# Point mutations in a minibinder against a Xanthomonas DUF6624 protein

The target is a DUF6624 domain-containing protein from Xanthomonas.

Target sequence: MFQHADADPALQQKMLKRLKLSHLPDGIDHKAYSLLVDRVRINLKKPQVYGSQFHRVDNTWVPYPIEHPADVDQRRQALGLMPLRLYACVVVAANTYNGN

Starting binder sequence: SISERALERAVQNDITDIQIEETKEFVRRLREAGDNRIEQERVLEEAERRVDRRLDRLLEKFPVRDPRQRRKFIRLIDRGKRLFRRLVRFLANQ

Folding the sequences together gives this model.
Amino acid sequence: MFQHADADPALQQKMLKRLKLSHLPDGIDHKAYSLLVDRVRINLKKPQVYGSQFHRVDNTWVPYPIEHPADVDQRRQALGLMPLRLYACVVVAANTYNGN
Amino acid sequence: SISERALERAVQNDITDIQIEETKEFVRRLREAGDNRIEQERVLEEAERRVDRRLDRLLEKFPVRDPRQRRKFIRLIDRGKRLFRRLVRFLANQ
């Protein structure tokens, strides 16, 4: 599903620190940043920052726990990401269309 | 201002509602098209046109007098259209 779950968490956290330090003028994919941040958070058993990681519960795709969930769209908007409820719709659609 | 932020959130919520509704309809029609590439392309183009029309109508729903605020709404709508094109193209390639 989201492929970073099997990676070394310490390495992922080091890579995240370097990504933040390299800064974002033109070459960085904000979506990739949010996915990495949230993957590191899930691997550390912490709530997500952006709500990018989902899992299946009773045939429904739901995000893993999200830090301060009432404010998640503010954090997502700061990175230019779509609102979480639209992203959830896309996750469901992508898994329904291809996986039945 | 606070009232400008509230209005912007209302516009964004309406954009999102339209995008969700149209994504669900797009997936349904794409499934009906099956492996027919010509019909898949028609479904995609129709979905893009429907969203373009529905998002443009939000300018009428939110009659903003301030030219700066109106230009901001136009930019939000244009971003919503571009995002929707990316979403349906992503879904069609899955």

Every structure and binding outcome here is computed, not measured.

## 1. R to E at position 86

Consider R to E at position 86, which is predicted to leave binding about the same. Neither side chain makes a stable target contact from this site in binder helix 3, which probably explains why the charge reversal is tolerated. The starting sequence remains the working design.

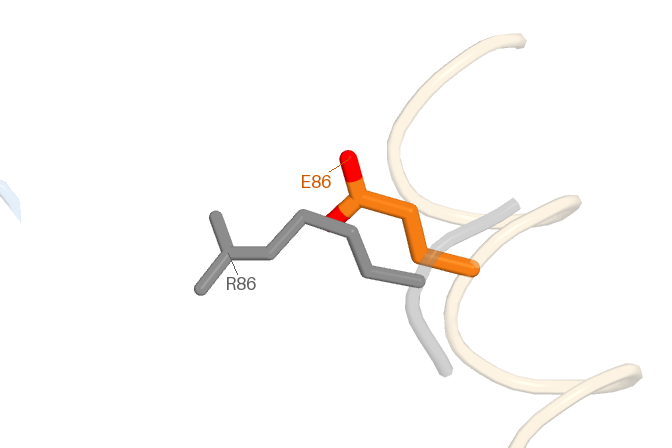
R to E at position 86, with no target residue near enough to draw; close-ups show the old side chain in gray, the new in orange and target residues in blue. Each close-up shows one of several predicted models, with close polar atoms joined by dashes; the text follows the consensus of the predictions, so the two can differ.

## 2. L to F at position 87

Against the target, L to F at position 87 makes for a far worse predicted binder. In helix 3, binder L87 rests against target M82, L86 and V90, whereas the mutant cannot be placed reliably. This nonpolar patch may lack room for a rigid aromatic ring. L87 stays.

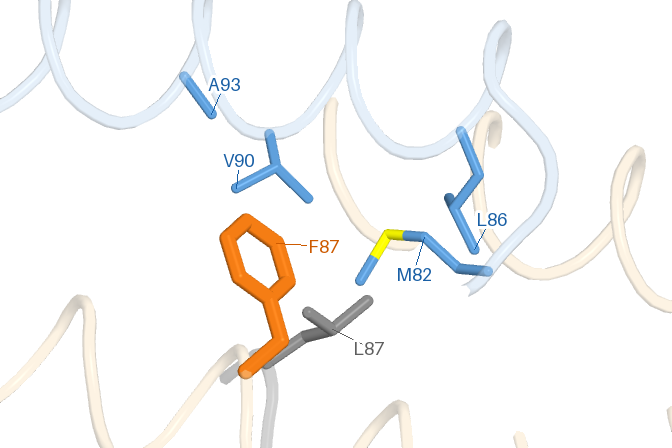
L to F at position 87, with target M82, L86, V90 and A93.

## 3. I to W at position 20

Put simply, I to W at position 20 is expected to make this binder stick far less tightly. Binder I20, in helix 1, lies against target R85, L86 and C89. The mutant has no dependable binding mode, perhaps because the bulky indole holds the helices apart, and it is dropped.

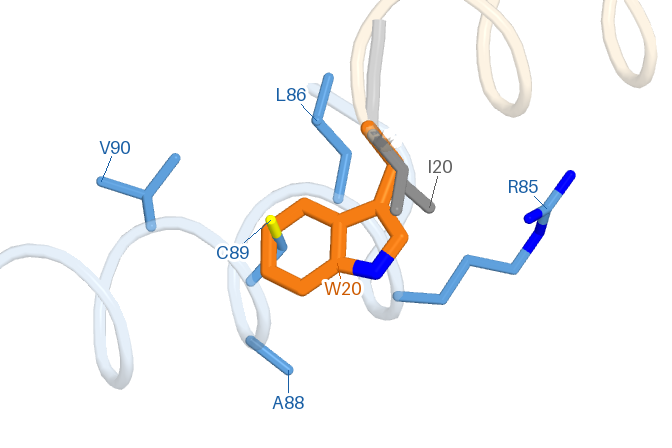
I to W at position 20, laid onto the earlier design's pose, with target R85, L86, A88, C89 and V90.

## 4. L to R at position 91

Here L to R at position 91 is examined. Predicted binding is greatly diminished. Binder L91, in helix 3, covers target A93 and A94, while arginine keeps A93 but trades A94 for target Y97. A charged side chain is probably a poor partner for the alanine methyl groups. L91 is retained.

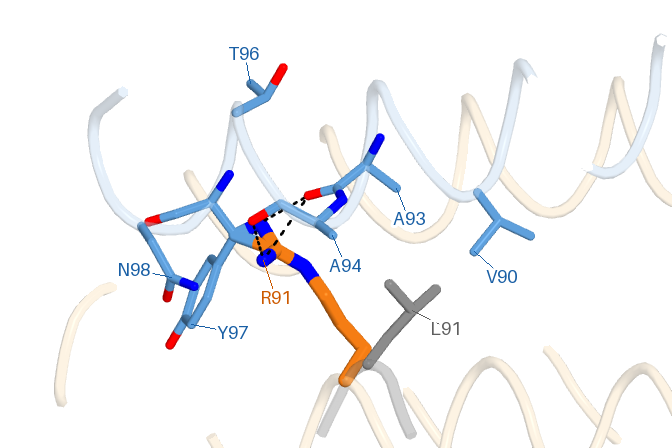
L to R at position 91, with target V90, A93, A94, T96, Y97 and N98.

## 5. L to E at position 91

The predicted outcome of L to E at position 91 is a large loss of target engagement. The mutant's placement is uncertain, and it is discarded. Target A93 and A94, which leucine contacts, would presumably offer a carboxylate nothing in return for shedding its water.

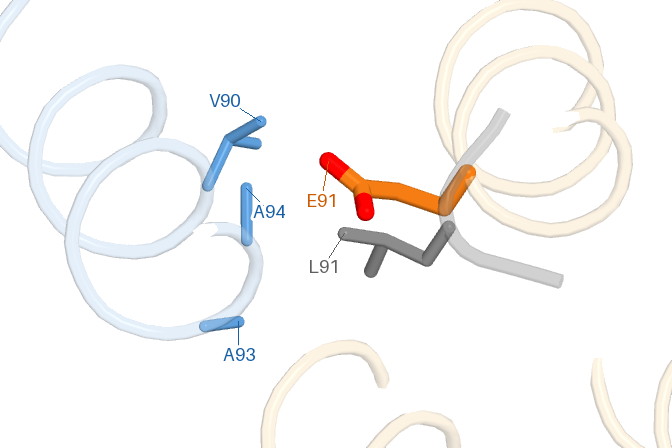
L to E at position 91, with target V90, A93 and A94.

## 6. V to A at position 27

Consider V to A at position 27, which is predicted to improve binding. Binder V27, in helix 1, only grazes target A93 and Y97, and alanine grazes A93 alone. These contacts do not explain the gain, though alanine's smaller size or greater helix propensity may help. A27 joins the working design.

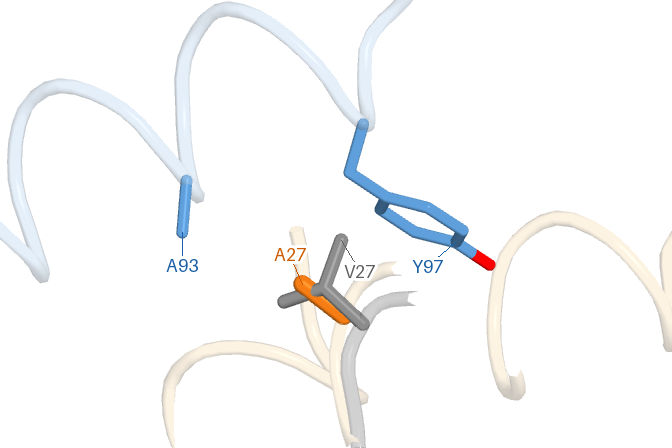
V to A at position 27, with target A93 and Y97.

## 7. Q to N at position 19

Against the target, Q to N at position 19 makes for a worse predicted binder. Both residues meet target L86 from helix 1. Asparagine is one methylene shorter and less suited to a helix, so it may cover that leucine less well or weaken the local fold. Q19 stays.

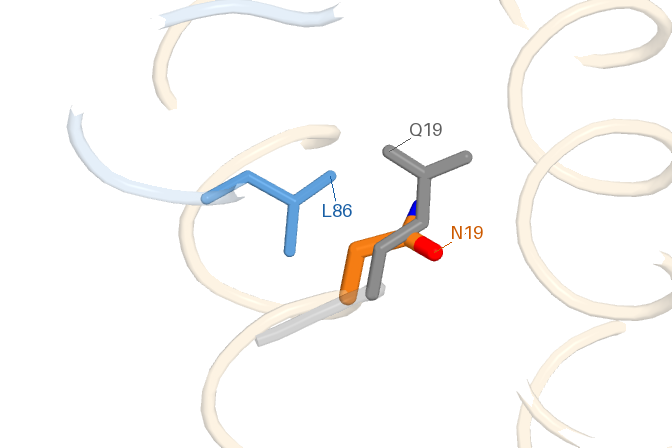
Q to N at position 19, with target L86.

## 8. L to F at position 87

Put simply, L to F at position 87, now alongside A27, is expected to make the binder stick far less tightly. Leucine's contacts with target M82, L86 and V90 again give way to an uncertain placement, suggesting that the ring still fits poorly. The working design is unchanged.

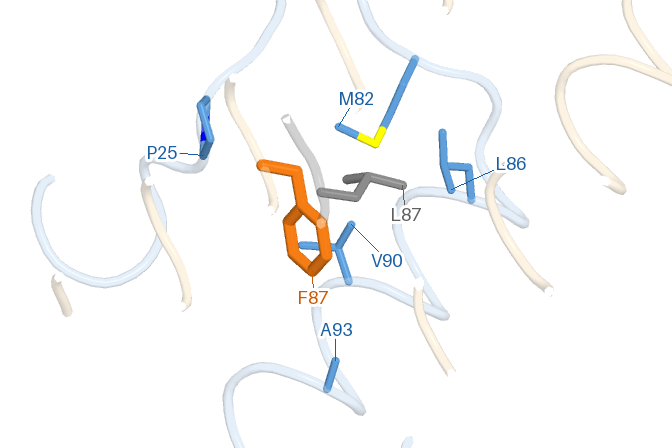
L to F at position 87, with target P25, M82, L86, V90 and A93.

## 9. L to H at position 83

Here L to H at position 83 is examined. Modelled binding is sharply diminished. Like binder L83 in helix 3, histidine touches target M82, and it adds a hydrogen bond to the backbone of target G80. However, binder T16 loses its contact with target P83. The new bond apparently cannot offset poorer nonpolar packing, and L83 is kept.

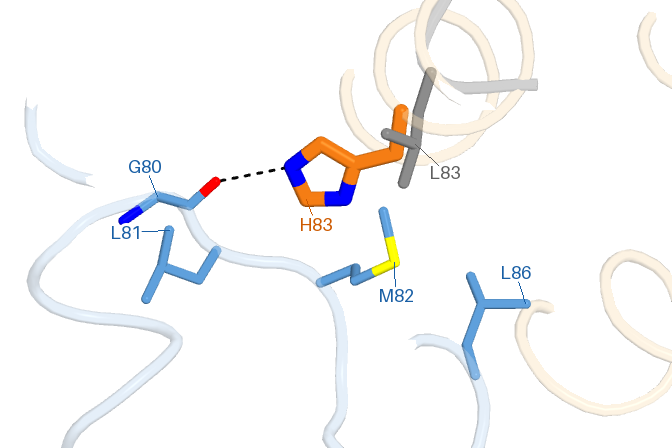
L to H at position 83, with target G80, L81, M82 and L86.

## 10. Q to F at position 94

The computed outcome of Q to F at position 94 is a large loss of engagement. Binder Q94, in the C-terminal loop, brushes target A94, Y97 and N98, whereas phenylalanine settles against N98 alone. That polar partner may leave the ring exposed, though the contacts hardly explain so large a loss. Q94 remains.

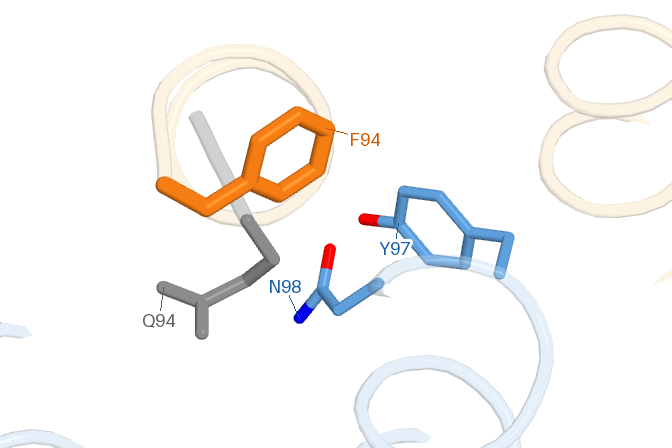
Q to F at position 94, with the old binder laid onto the new pose and target Y97 and N98 drawn.

## 11. D to A at position 17

Consider D to A at position 17, which is predicted to worsen binding. Binder D17, in helix 1, forms a salt bridge with target R85. Alanine makes no lasting contact, and the backbone hydrogen bond between binder N13 and target R85 also disappears. The carboxylate seems to hold the arginine in place for both interactions, and D17 stays.

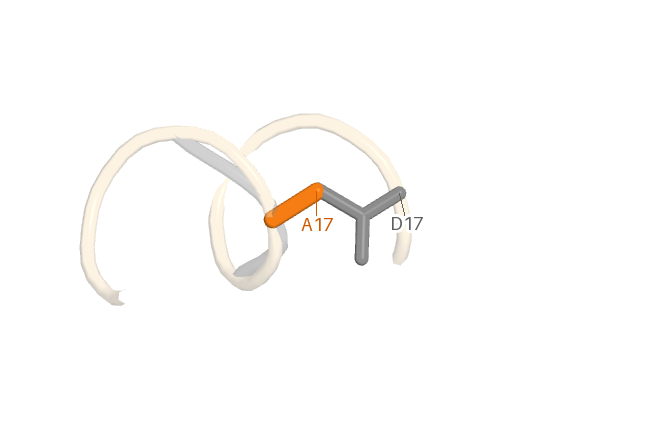
D to A at position 17, with the old binder laid onto the new pose and no target residue near enough to draw.

## 12. D to G at position 35

Against the target, D to G at position 35 makes for a better predicted binder. Neither residue consistently touches the target from this binder loop, so contacts do not account for the gain. Glycine's wider range of backbone angles may ease the turn. G35 joins A27 in the working design.

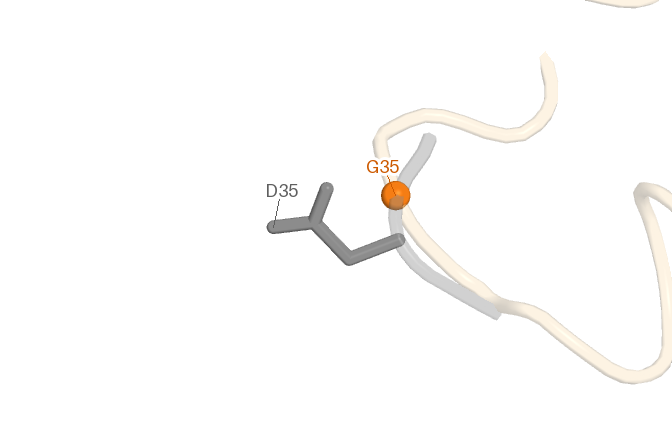
D to G at position 35, with no target residue near enough to draw.

## 13. L to Q at position 91

Put simply, L to Q at position 91 is expected to make the binder stick much less tightly. Without leucine against target A93 and A94, no reliable complex emerges. Glutamine is neutral, so the difficulty at this site seems to extend from charge to polarity in general. The mutant is set aside.

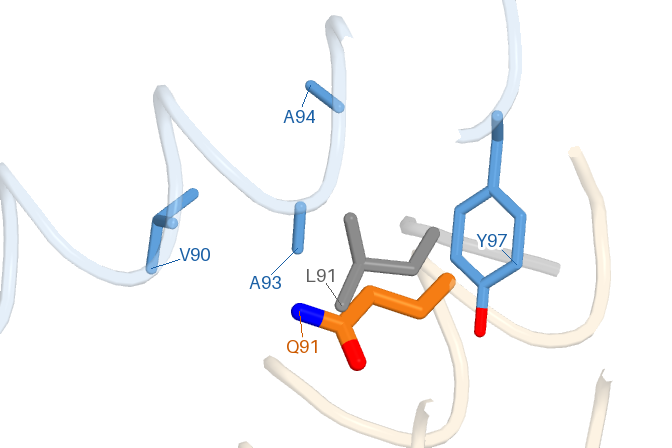
L to Q at position 91, with target V90, A93, A94 and Y97.

## 14. L to Y at position 91

Here L to Y at position 91 is examined. Predicted binding falls steeply, and the mutant's position on the target is unresolved. Tyrosine has ample nonpolar surface, but its hydroxyl-tipped ring may be too large or too polar to replace leucine against target A93 and A94. L91 stays.

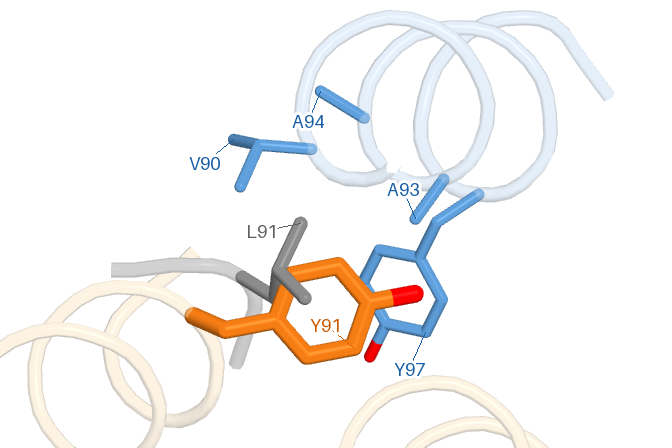
L to Y at position 91, with target V90, A93, A94 and Y97.

## 15. L to H at position 83

The predicted outcome of L to H at position 83, now with G35 present, is a large loss of engagement. This time histidine holds no stable contact, even with leucine's partner, target M82. Binder K24 also loses the contact with target C89 that it makes in the working design. Both histidine mutants thus lose a helix 1 contact, hinting that L83, which is retained, helps seat the whole binder.

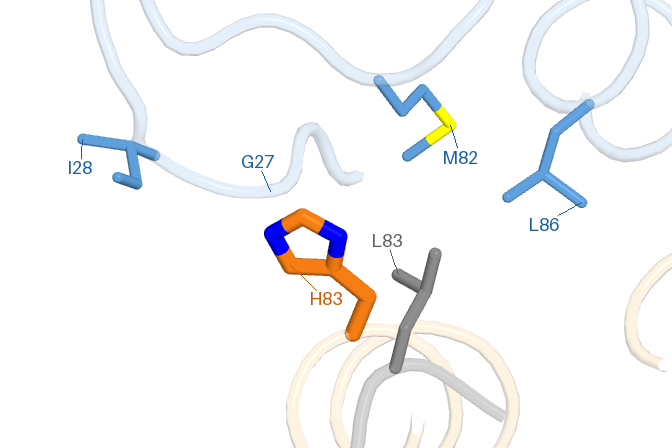
L to H at position 83, with target G27, I28, M82 and L86.

## 16. I to F at position 20

Consider I to F at position 20, which is predicted to worsen binding greatly. Isoleucine fits against target R85, L86 and C89, but the mutant yields no trustworthy arrangement. As with tryptophan, aromatic bulk probably crowds the target helix. I20 is kept.

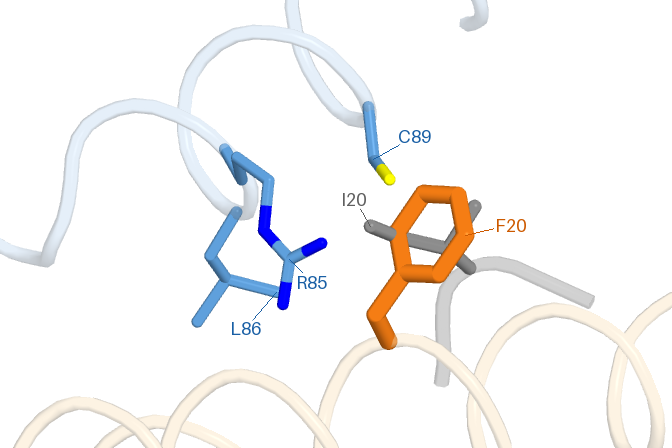
I to F at position 20, with target R85, L86 and C89.

## 17. I to V at position 20

Against the target, I to V at position 20 makes for an essentially unchanged binder in the predictions. Valine preserves the contacts with target R85, L86 and C89, so a slightly smaller branched side chain appears sufficient. With no gain, the working design keeps I20.

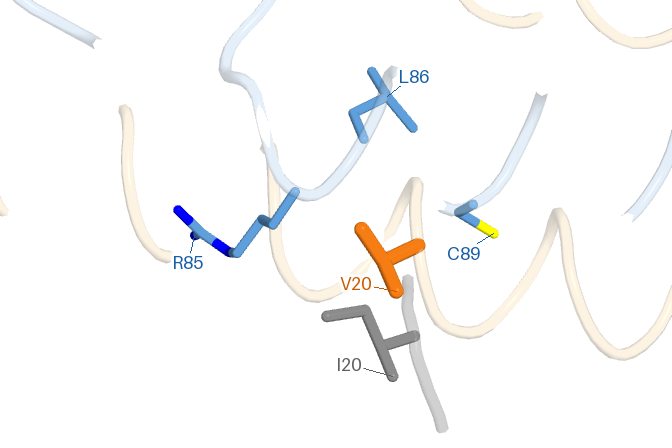
I to V at position 20, with target R85, L86 and C89.

## 18. L to I at position 87

Put simply, L to I at position 87 is expected to make this binder stick more tightly. Both isomers contact target M82, L86 and V90, so the partners alone do not explain the gain. Branching nearer the backbone may suit the patch better without adding phenylalanine's bulk. I87 is carried forward.

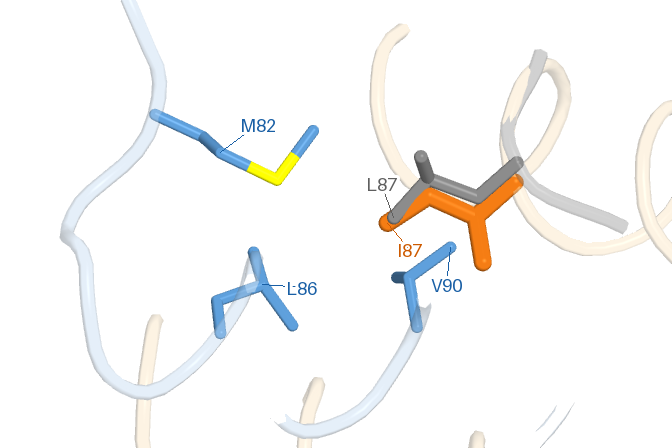
L to I at position 87, with target M82, L86 and V90.

## The resulting design

The best design combines V to A at position 27, D to G at position 35 and L to I at position 87. It is predicted to bind far better than the starting sequence, and its interface is modelled with confidence.

Final binder sequence: SISERALERAVQNDITDIQIEETKEFARRLREAGGNRIEQERVLEEAERRVDRRLDRLLEKFPVRDPRQRRKFIRLIDRGKRLFRRIVRFLANQ

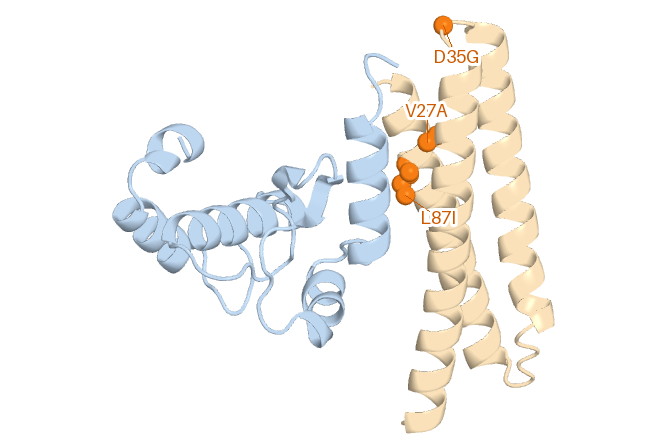
The whole final complex, with the target in pale blue, the binder in pale orange and side chains that differ from the start as orange spheres.

## What the target favors

The predictions favor compact aliphatic side chains from binder helices 1 and 3, set against the target surface from M82 to Y97. Binder position 20 takes isoleucine or valine against target R85, L86 and C89. Position 87 does best with isoleucine against target M82, L86 and V90. Among the residues tried, leucine is preferred at position 83, against target M82, and at position 91, over target A93 and A94.

Around this core, the predictions favor binder D17 paired with target R85, and binder Q19 beside target L86. They also favor alanine at binder position 27 and glycine at loop position 35, which make little or no contact. Binder N13, T16, T23, K24, R31 and F90 touch the target in the final model, but their preferences are untested.

The changes to avoid, by these predictions, are aromatic rings at binder positions 20, 87 and 91, phenylalanine at 94, histidine at 83, charged or polar residues at 91, a shorter amide at 19 and loss of the carboxylate at 17.